# Changing a minibinder side chain by side chain against UreE

The binder covers a patch of loops and strands on UreE, a urease accessory protein from Cyanobacteriota. Prolines, leucines and a valine make much of this surface nonpolar, with an aspartate and an arginine alongside. Every structure and binding effect here is a model's prediction, and none is an experimental finding.

Target sequence: MQQSGAVTLVERLAPSDQRPLPLLQLPLDADQRTSLRGHRRSACGRDLVLQLPRGAALQPGERLLSADGALQVQVVAAPEPVMEVRSADPLALLQAAYHLGNRHVAMELHADRLVLLHDSVLADLLERRGLQVVSRRAPFAPEAGAYAGPEHHSHSHGH

Starting binder, 88 residues: NLKAKIKRLEKNIEFIKSLIRLFENGVFDKEEIIKQVKELREILGEELAEKIIKELEKKPEEKIKKILEEFLEELKKKLEKAKKEAAQ

A model of the two together, with the target as the first chain:
Amino acid sequence: MQQSGAVTLVERLAPSDQRPLPLLQLPLDADQRTSLRGHRRSACGRDLVLQLPRGAALQPGERLLSADGALQVQVVAAPEPVMEVRSADPLALLQAAYHLGNRHVAMELHADRLVLLHDSVLADLLERRGLQVVSRRAPFAPEAGAYAGPEHHSHSHGH
Amino acid sequence: NLKAKIKRLEKNIEFIKSLIRLFENGVFDKEEIIKQVKELREILGEELAEKIIKELEKKPEEKIKKILEEFLEELKKKLEKAKKEAAQ
């Protein structure tokens, strides 16, 4: 009852906030990072409770502060099944990104590749179109989803 | 310089206070306290980190809080002295 209770996390720290606090890691995959409330478990097995303000998905590397201010917890992107999509033809890669976007497929966009969650049906389709598909386990940090409301505002001045 | 020394001492004091609280609340045991001191070595400074680790490794679990409190008191005295020097 007194010791070993769950640690409640209540605040998202700005990247510039460099506090000299003890730190635990919280591994979360991309889907888990969209959830800002609920029970979690740190990498070392400690019980955590998220009670964060409404907002965007947690970002890898982001640090969270406990209610008593004594502990910070860092979100780490947990490895998950992904596939990397490449082509020697840049237009083919752009076309793939367009078609995958129309299907609402979450992906990372890179100059020379796309990264998406492993999907054997999509892998077959992409390979039949001549794209190179390599599966592996890796952190996955997709682009922000569809622009509805606030994200249109954020790109107008904001960076 | 003296401002940088004061800032470092303040950071070290905050860190030690947090370790004490997490130990008291059962969130950290002795092993985790030592791990945290090792990981924050750059901020604490090599000399202080090694002193803390050496003292903690020697002692059983029930002495950990007292040891940390002794380091905290030592840092507070150094901070008070540094602030007096800065006011001159």
């Amino acid at each position: 009852m007194q010791q070993s209770g769950a640690v409640t996390l209540v605040e998202r720290l700005a990247p510039s906030d460099q506090r000299p606090l003890p730190l635990l890691q919280l591994p979360l995959d991309a889907d888990q990072r969209t959830s800002l409330r609920g029970h979690r478990r740190s990498a070392c097995g400690r019980d955590l409770v998220l009670q964060l303000p409404r907002g965007a998905a947690l970002q890898p590397g982001e640090r969270l502060l406990s209610a008593d201010g004594a502990l910070q917890v860092q979100v780490v992107a947990a490895p998950e099944p992904v596939m990397e999509v490449r082509s020697a033809d840049p237009l083919a890669l752009l076309q793939a990104a367009y078609h995958l976007g129309n299907r609402h497929v979450a992906m990372e966009l890179h100059a020379d590749r796309l990264v998406l969650l492993h999907d054997s049906v999509l892998a077959d389709l992409l390979e039949r179109r001549g794209l190179q598909v390599v599966s592996r386990r890796a952190p996955f940090a997709p682009e922000a989803g569809a622009y509805a409301g606030p994200e249109h505002h954020s790109h107008s001045h904001g960076h | 310089n003296l401002k940088a020394k004061i800032k470092r001492l303040e950071k070290n004091i905050e860190f030690i206070k947090s370790l004490i609280r997490l130990f008291e609340n059962g969130v950290f045991d002795k092993e985790e306290i030592i791990k945290q001191v090792k990981e924050l070595r750059e901020i604490l400074g090599e000399e202080l980190a090694e002193k803390i680790i050496k003292e903690l490794e020697k002692k059983p679990e029930e002495k950990i809080k007292k040891i940390l409190e002794e380091f905290l008191e030592e840092l507070k005295k150094k901070l008070e002295k540094a602030k007096k020097e800065a006011a001159q």

The binder's first helix lies across the target's P20, L21 and P22 and reaches D68, A70 and L71. The following loop meets target V7, L24 and R46, and the second helix returns past P20 to L23. Each mutant is compared with the template, the best design so far.

## 1. L22F and I43Y

The binder bearing L22F and I43Y is predicted to engage the target far less tightly than the template does. Binder L22 rests against target P22, A70 and L71, while I43 only grazes P20. The mutant cannot be placed reliably. A ring may be too bulky for the leucine's site, but this pair cannot separate the two changes.

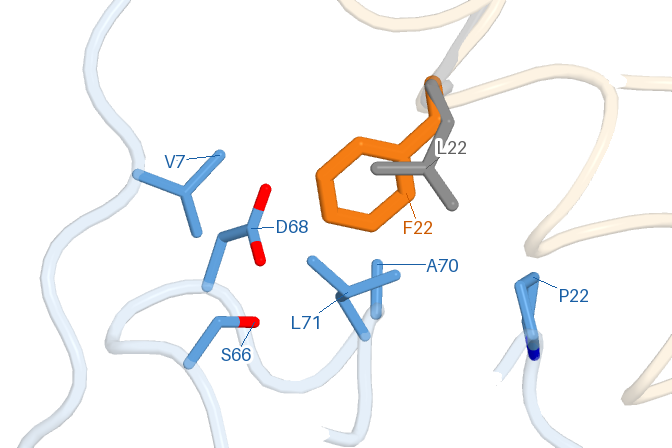
L22F near target P22, A70 and L71, with the old side chain gray, the new one orange and target residues blue. Here and below, any dashes link polar atoms that lie close in one sampled model; the text goes by what most predictions agree on, which may be fewer bonds.

## 2. S18D and Q36S

S18D with Q36S greatly weakens predicted binding, leaving no dependable model of the complex. Binder S18 sits against target P22 and A70, a poor environment for a charge. Binder Q36 touches P22 and hydrogen-bonds to the target's L23 backbone, which serine is probably too short to reach.

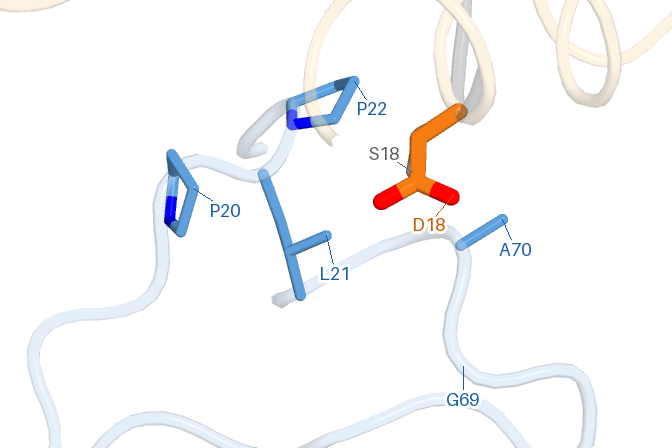
S18D laid onto the earlier pose, near target P22 and A70.

## 3. S18F and G26H

With S18F and G26H, the modelled interaction is severely undermined, and the binder's position becomes uncertain. Phenylalanine may overfill the serine's space by target P22 and A70. Binder G26 merely skims target Q3, S4 and R46, but the loop may need glycine's flexibility.

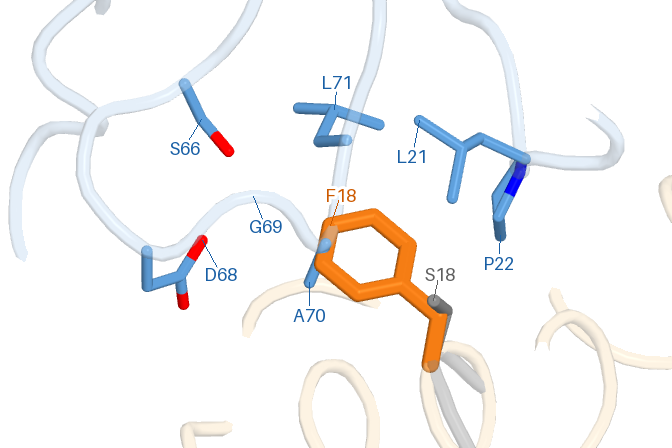
S18F laid onto the earlier pose, near target P22, A70 and L71.

## 4. V27Q

The next change is V27Q, and the predicted outcome is a decline in binding. Binder V27 leans on target V7 while its backbone hydrogen-bonds to R46. Glutamine gives no trustworthy arrangement, plausibly because a long polar side chain is a poor partner for valine.

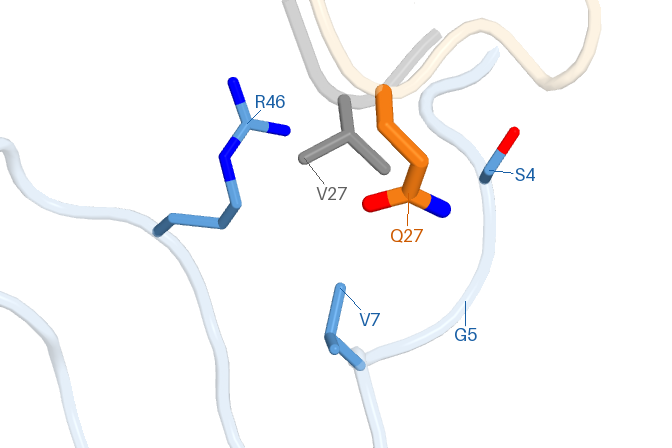
V27Q near target V7 and R46.

## 5. N25Y and E32H

The N25Y and E32H mutant is expected to be a much weaker binder than the template, with no well-defined placement. Binder N25 only brushes target Q3, S4 and D68, and E32 just reaches L24. Such faint contacts do not explain the loss.

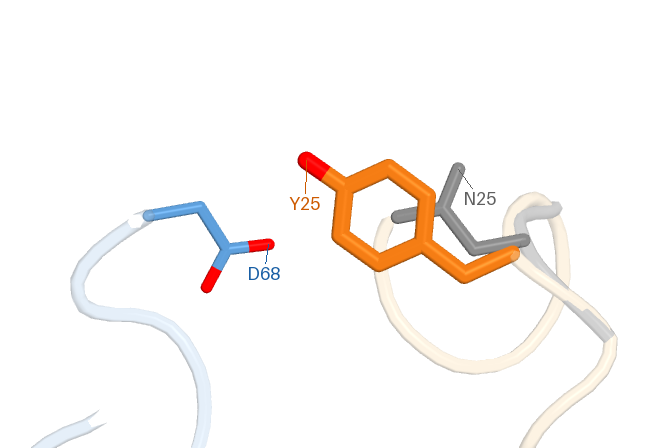
N25Y laid onto the earlier pose, beside target D68.

## 6. S18G and E24A

The computed effect of S18G and E24A on binding is a large reduction, and the complex is left unresolved. Binder E24 has no persistent target contact, so suspicion falls on glycine, which removes the side chain facing target P22 and A70 and tends to loosen helices. Charged, large and absent side chains at position 18 have all fared badly, though always with a second change.

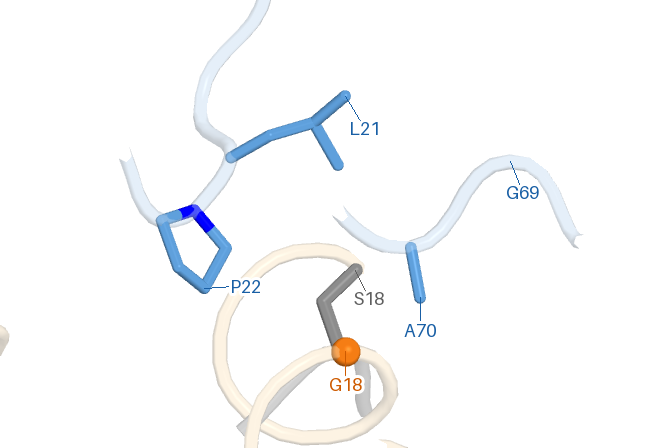
S18G near target P22 and A70.

## 7. F28W

The binder bearing F28W is predicted to hold the target much less tightly than the template does. Binder F28 nestles among target P22, L24 and L71. Tryptophan is also aromatic, yet yields no credible complex, suggesting that this nonpolar site cannot take the larger ring system.

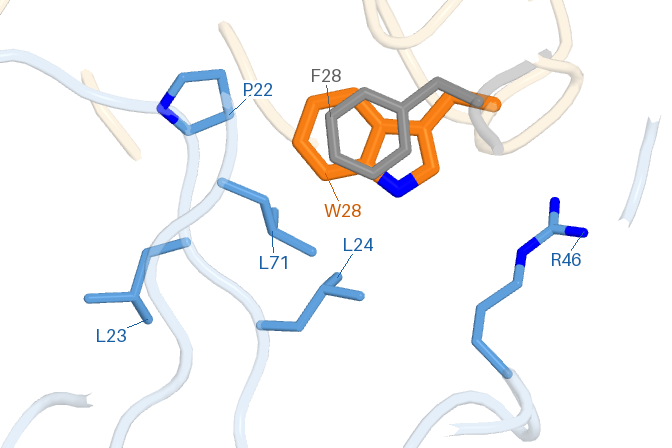
F28W laid onto the earlier pose, near target P22, L24 and L71.

## 8. L22W

L22W sharply weakens modelled binding, and the binder no longer docks convincingly. Here position 22 changes alone, so the loss belongs to it. As with phenylalanine, the likely difficulty is fitting a rigid ring where leucine meets target P22, A70 and L71.

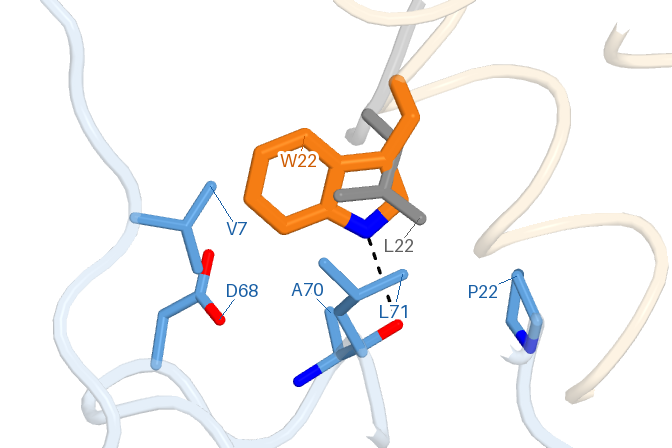
L22W near target P22, A70 and L71.

## 9. K11R and F23M

With K11R and F23M, the predicted interaction is essentially undisturbed. Arginine lies against target P20 as lysine does, both offering a long aliphatic stem. Binder position 23 makes no lasting target contact with either residue. Binder F15 loses its contact with P20 at no evident cost, and the template stays.

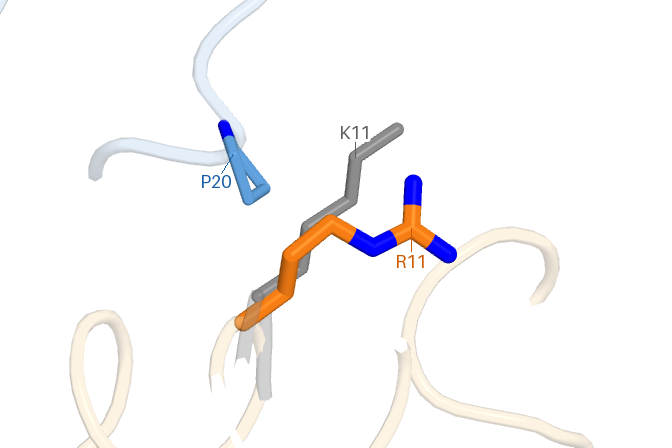
K11R beside target P20.

## 10. L22I and V27Y

The binder now receives L22I and V27Y, and predicted binding declines steeply, with no reliable placement. Isoleucine matches leucine's size but branches nearer the backbone, which may spoil the fit against target P22, A70 and L71. Tyrosine may crowd target V7. Either could be responsible.

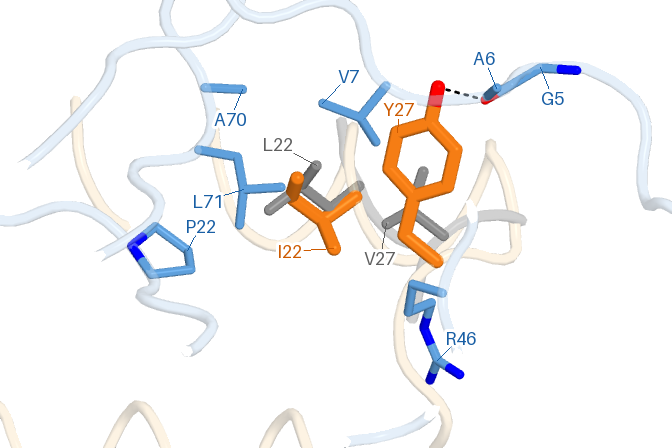
L22I and V27Y near target V7, P22, R46, A70 and L71.

## 11. Q36M and L40R

The Q36M and L40R mutant is modelled as a weaker binder than the template, and it sits differently on the target. Binder Q36 touches target P22 and bonds to the L23 backbone, whereas M36 meets V121. Binder L40 covers target P20, whereas R40 finds no steady partner. Methionine cannot replace the amide's hydrogen bond, which may help fix the original orientation.

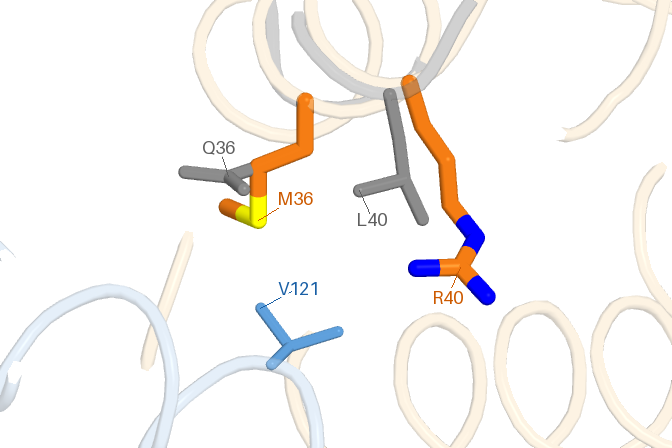
Q36M and L40R with the old binder laid onto the new pose, showing target V121.

## 12. R21K and I43Y

The predicted effect of R21K and I43Y is an improvement in binding, and this mutant becomes the template. Like the arginine, binder K21 hydrogen-bonds to the target's D68 backbone and lies against D68 and A70. Y43 settles onto target P20, which isoleucine only grazes. That added contact is an attractive explanation, although neither change is isolated. The result also points to L22F as the trouble in the first mutant.

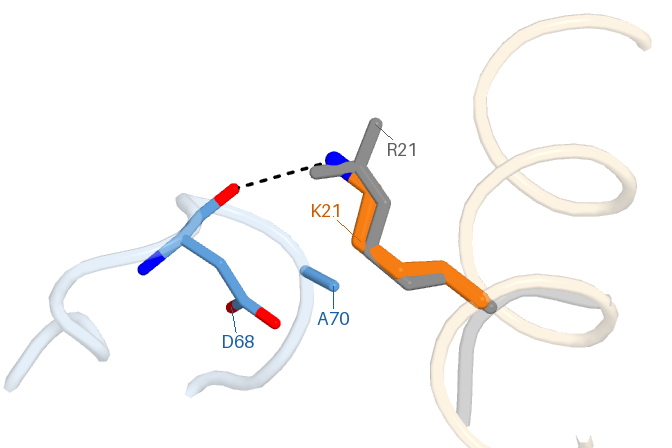
R21K near target D68 and A70.

## 13. K21L and F28Y

The binder bearing K21L and F28Y is expected to engage the target far less tightly than the template does, and its position is undetermined. Leucine cannot make lysine's hydrogen bond to the target's D68 backbone. Tyrosine brings a hydroxyl to the nonpolar site formed by target P22, L24 and L71. Both are plausible liabilities.

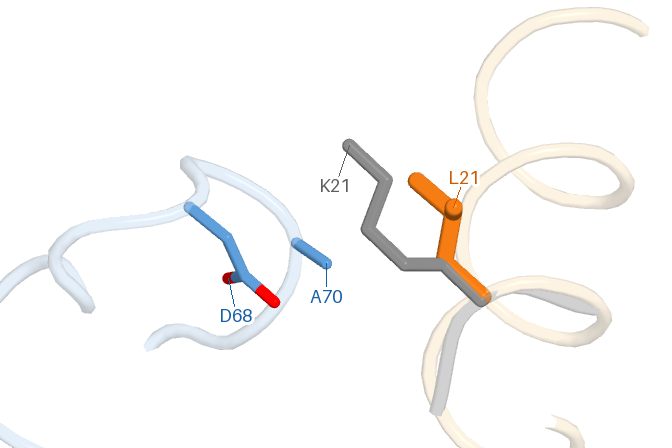
K21L laid onto the earlier pose, near target D68 and A70.

## 14. Y43M

Y43M strengthens predicted binding and is carried forward. Methionine keeps tyrosine's contact with target P20, and binder E14 regains a contact with P20 that it has in the starting design. An aromatic ring is evidently unnecessary. A flexible, unbranched chain may fit the proline better than either tyrosine or isoleucine.

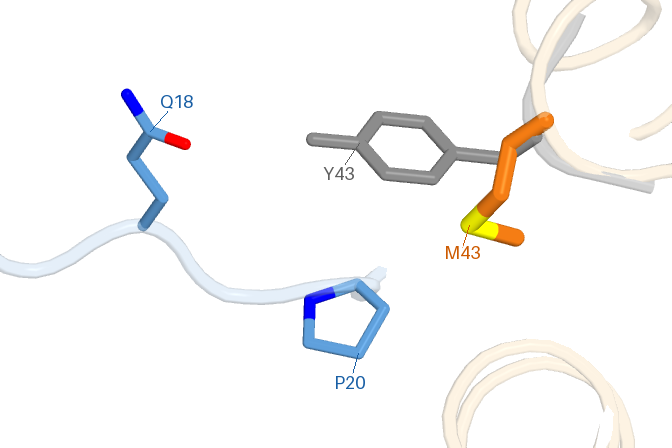
Y43M near target Q18 and P20.

## 15. N25K and L40H

With N25K and L40H, the modelled interaction is reinforced, and both changes enter the template. Binder N25 barely reaches target D68, while the longer, positive K25 forms a salt bridge with it. Binder L40, which in the template only brushes target L21, gives way to a histidine that hydrogen-bonds to the L21 backbone. Each turns a marginal contact into a specific polar one, so the gain cannot be assigned to either alone.

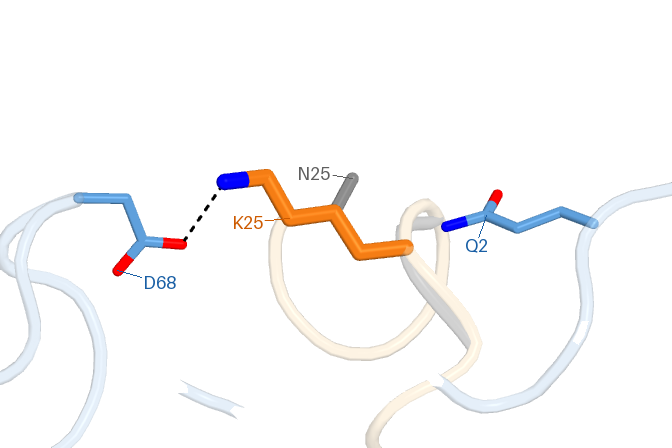
N25K near target Q2 and D68.

## 16. E62S

Next comes E62S, and the predicted outcome is no appreciable change in binding. Position 62 is in the binder's fourth helix, where neither glutamate nor serine keeps contact with the target. The template stays.

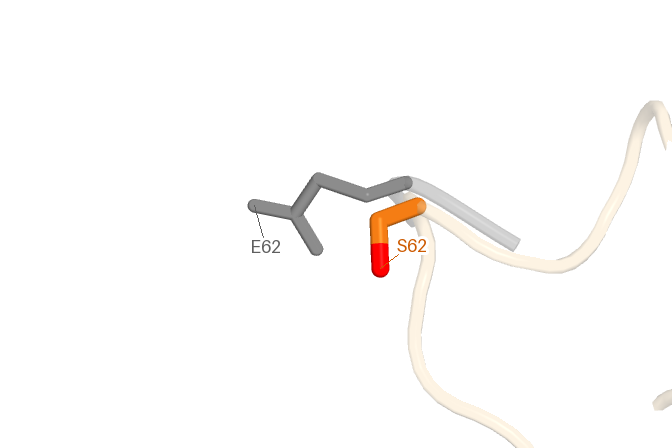
E62S, with no target residue close enough to be drawn.

## What this surface of UreE asks of a binder

The best design is mutant 15, which differs from the start by R21K, N25K, L40H and Y43M following I43Y. Its predicted binding is far better than the start's, and its interface is modelled with confidence.

Final binder: NLKAKIKRLEKNIEFIKSLIKLFEKGVFDKEEIIKQVKEHREMLGEELAEKIIKELEKKPEEKIKKILEEFLEELKKKLEKAKKEAAQ

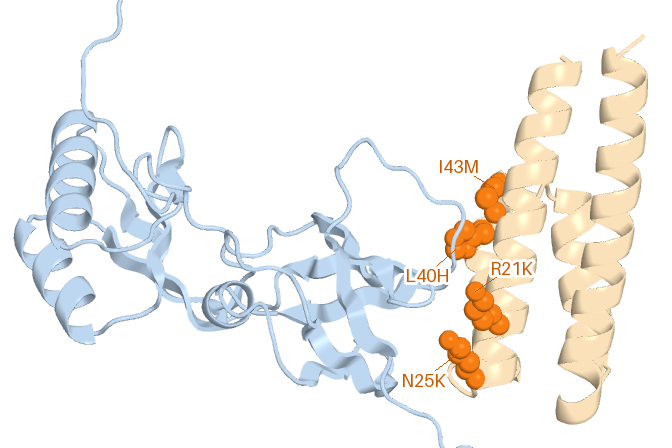
The final complex, with the target pale blue, the binder pale orange and side chains that differ from the start as orange spheres.

The predictions favor a closely fitted nonpolar center around target P22, A70 and L71. The binder supplies it with F15, L19, L22 and F28, a small S18, and V27 against target V7. Single changes argue against tryptophan at 22 or 28 and glutamine at 27. Paired changes, less conclusively, warn against replacing S18, altering leucine's shape at 22 or adding a hydroxyl at 28.

The gains come around that center. Target P20 is covered by binder K11, E14 and F15, and the models prefer a flexible methionine beside it at 43. At target D68 they favor lysines, with binder K21 bonding to the backbone and K25 pairing with the carboxylate. The exposed backbone of target L21 and L23 suits polar side chains of the right reach, binder H40 and Q36. Mutants that give up the hydrogen bond at 21 or 36 all fare worse, though each carries a second change. The predictions thus favor preserving the central fit and these bonds while developing the marginal contacts at the rim.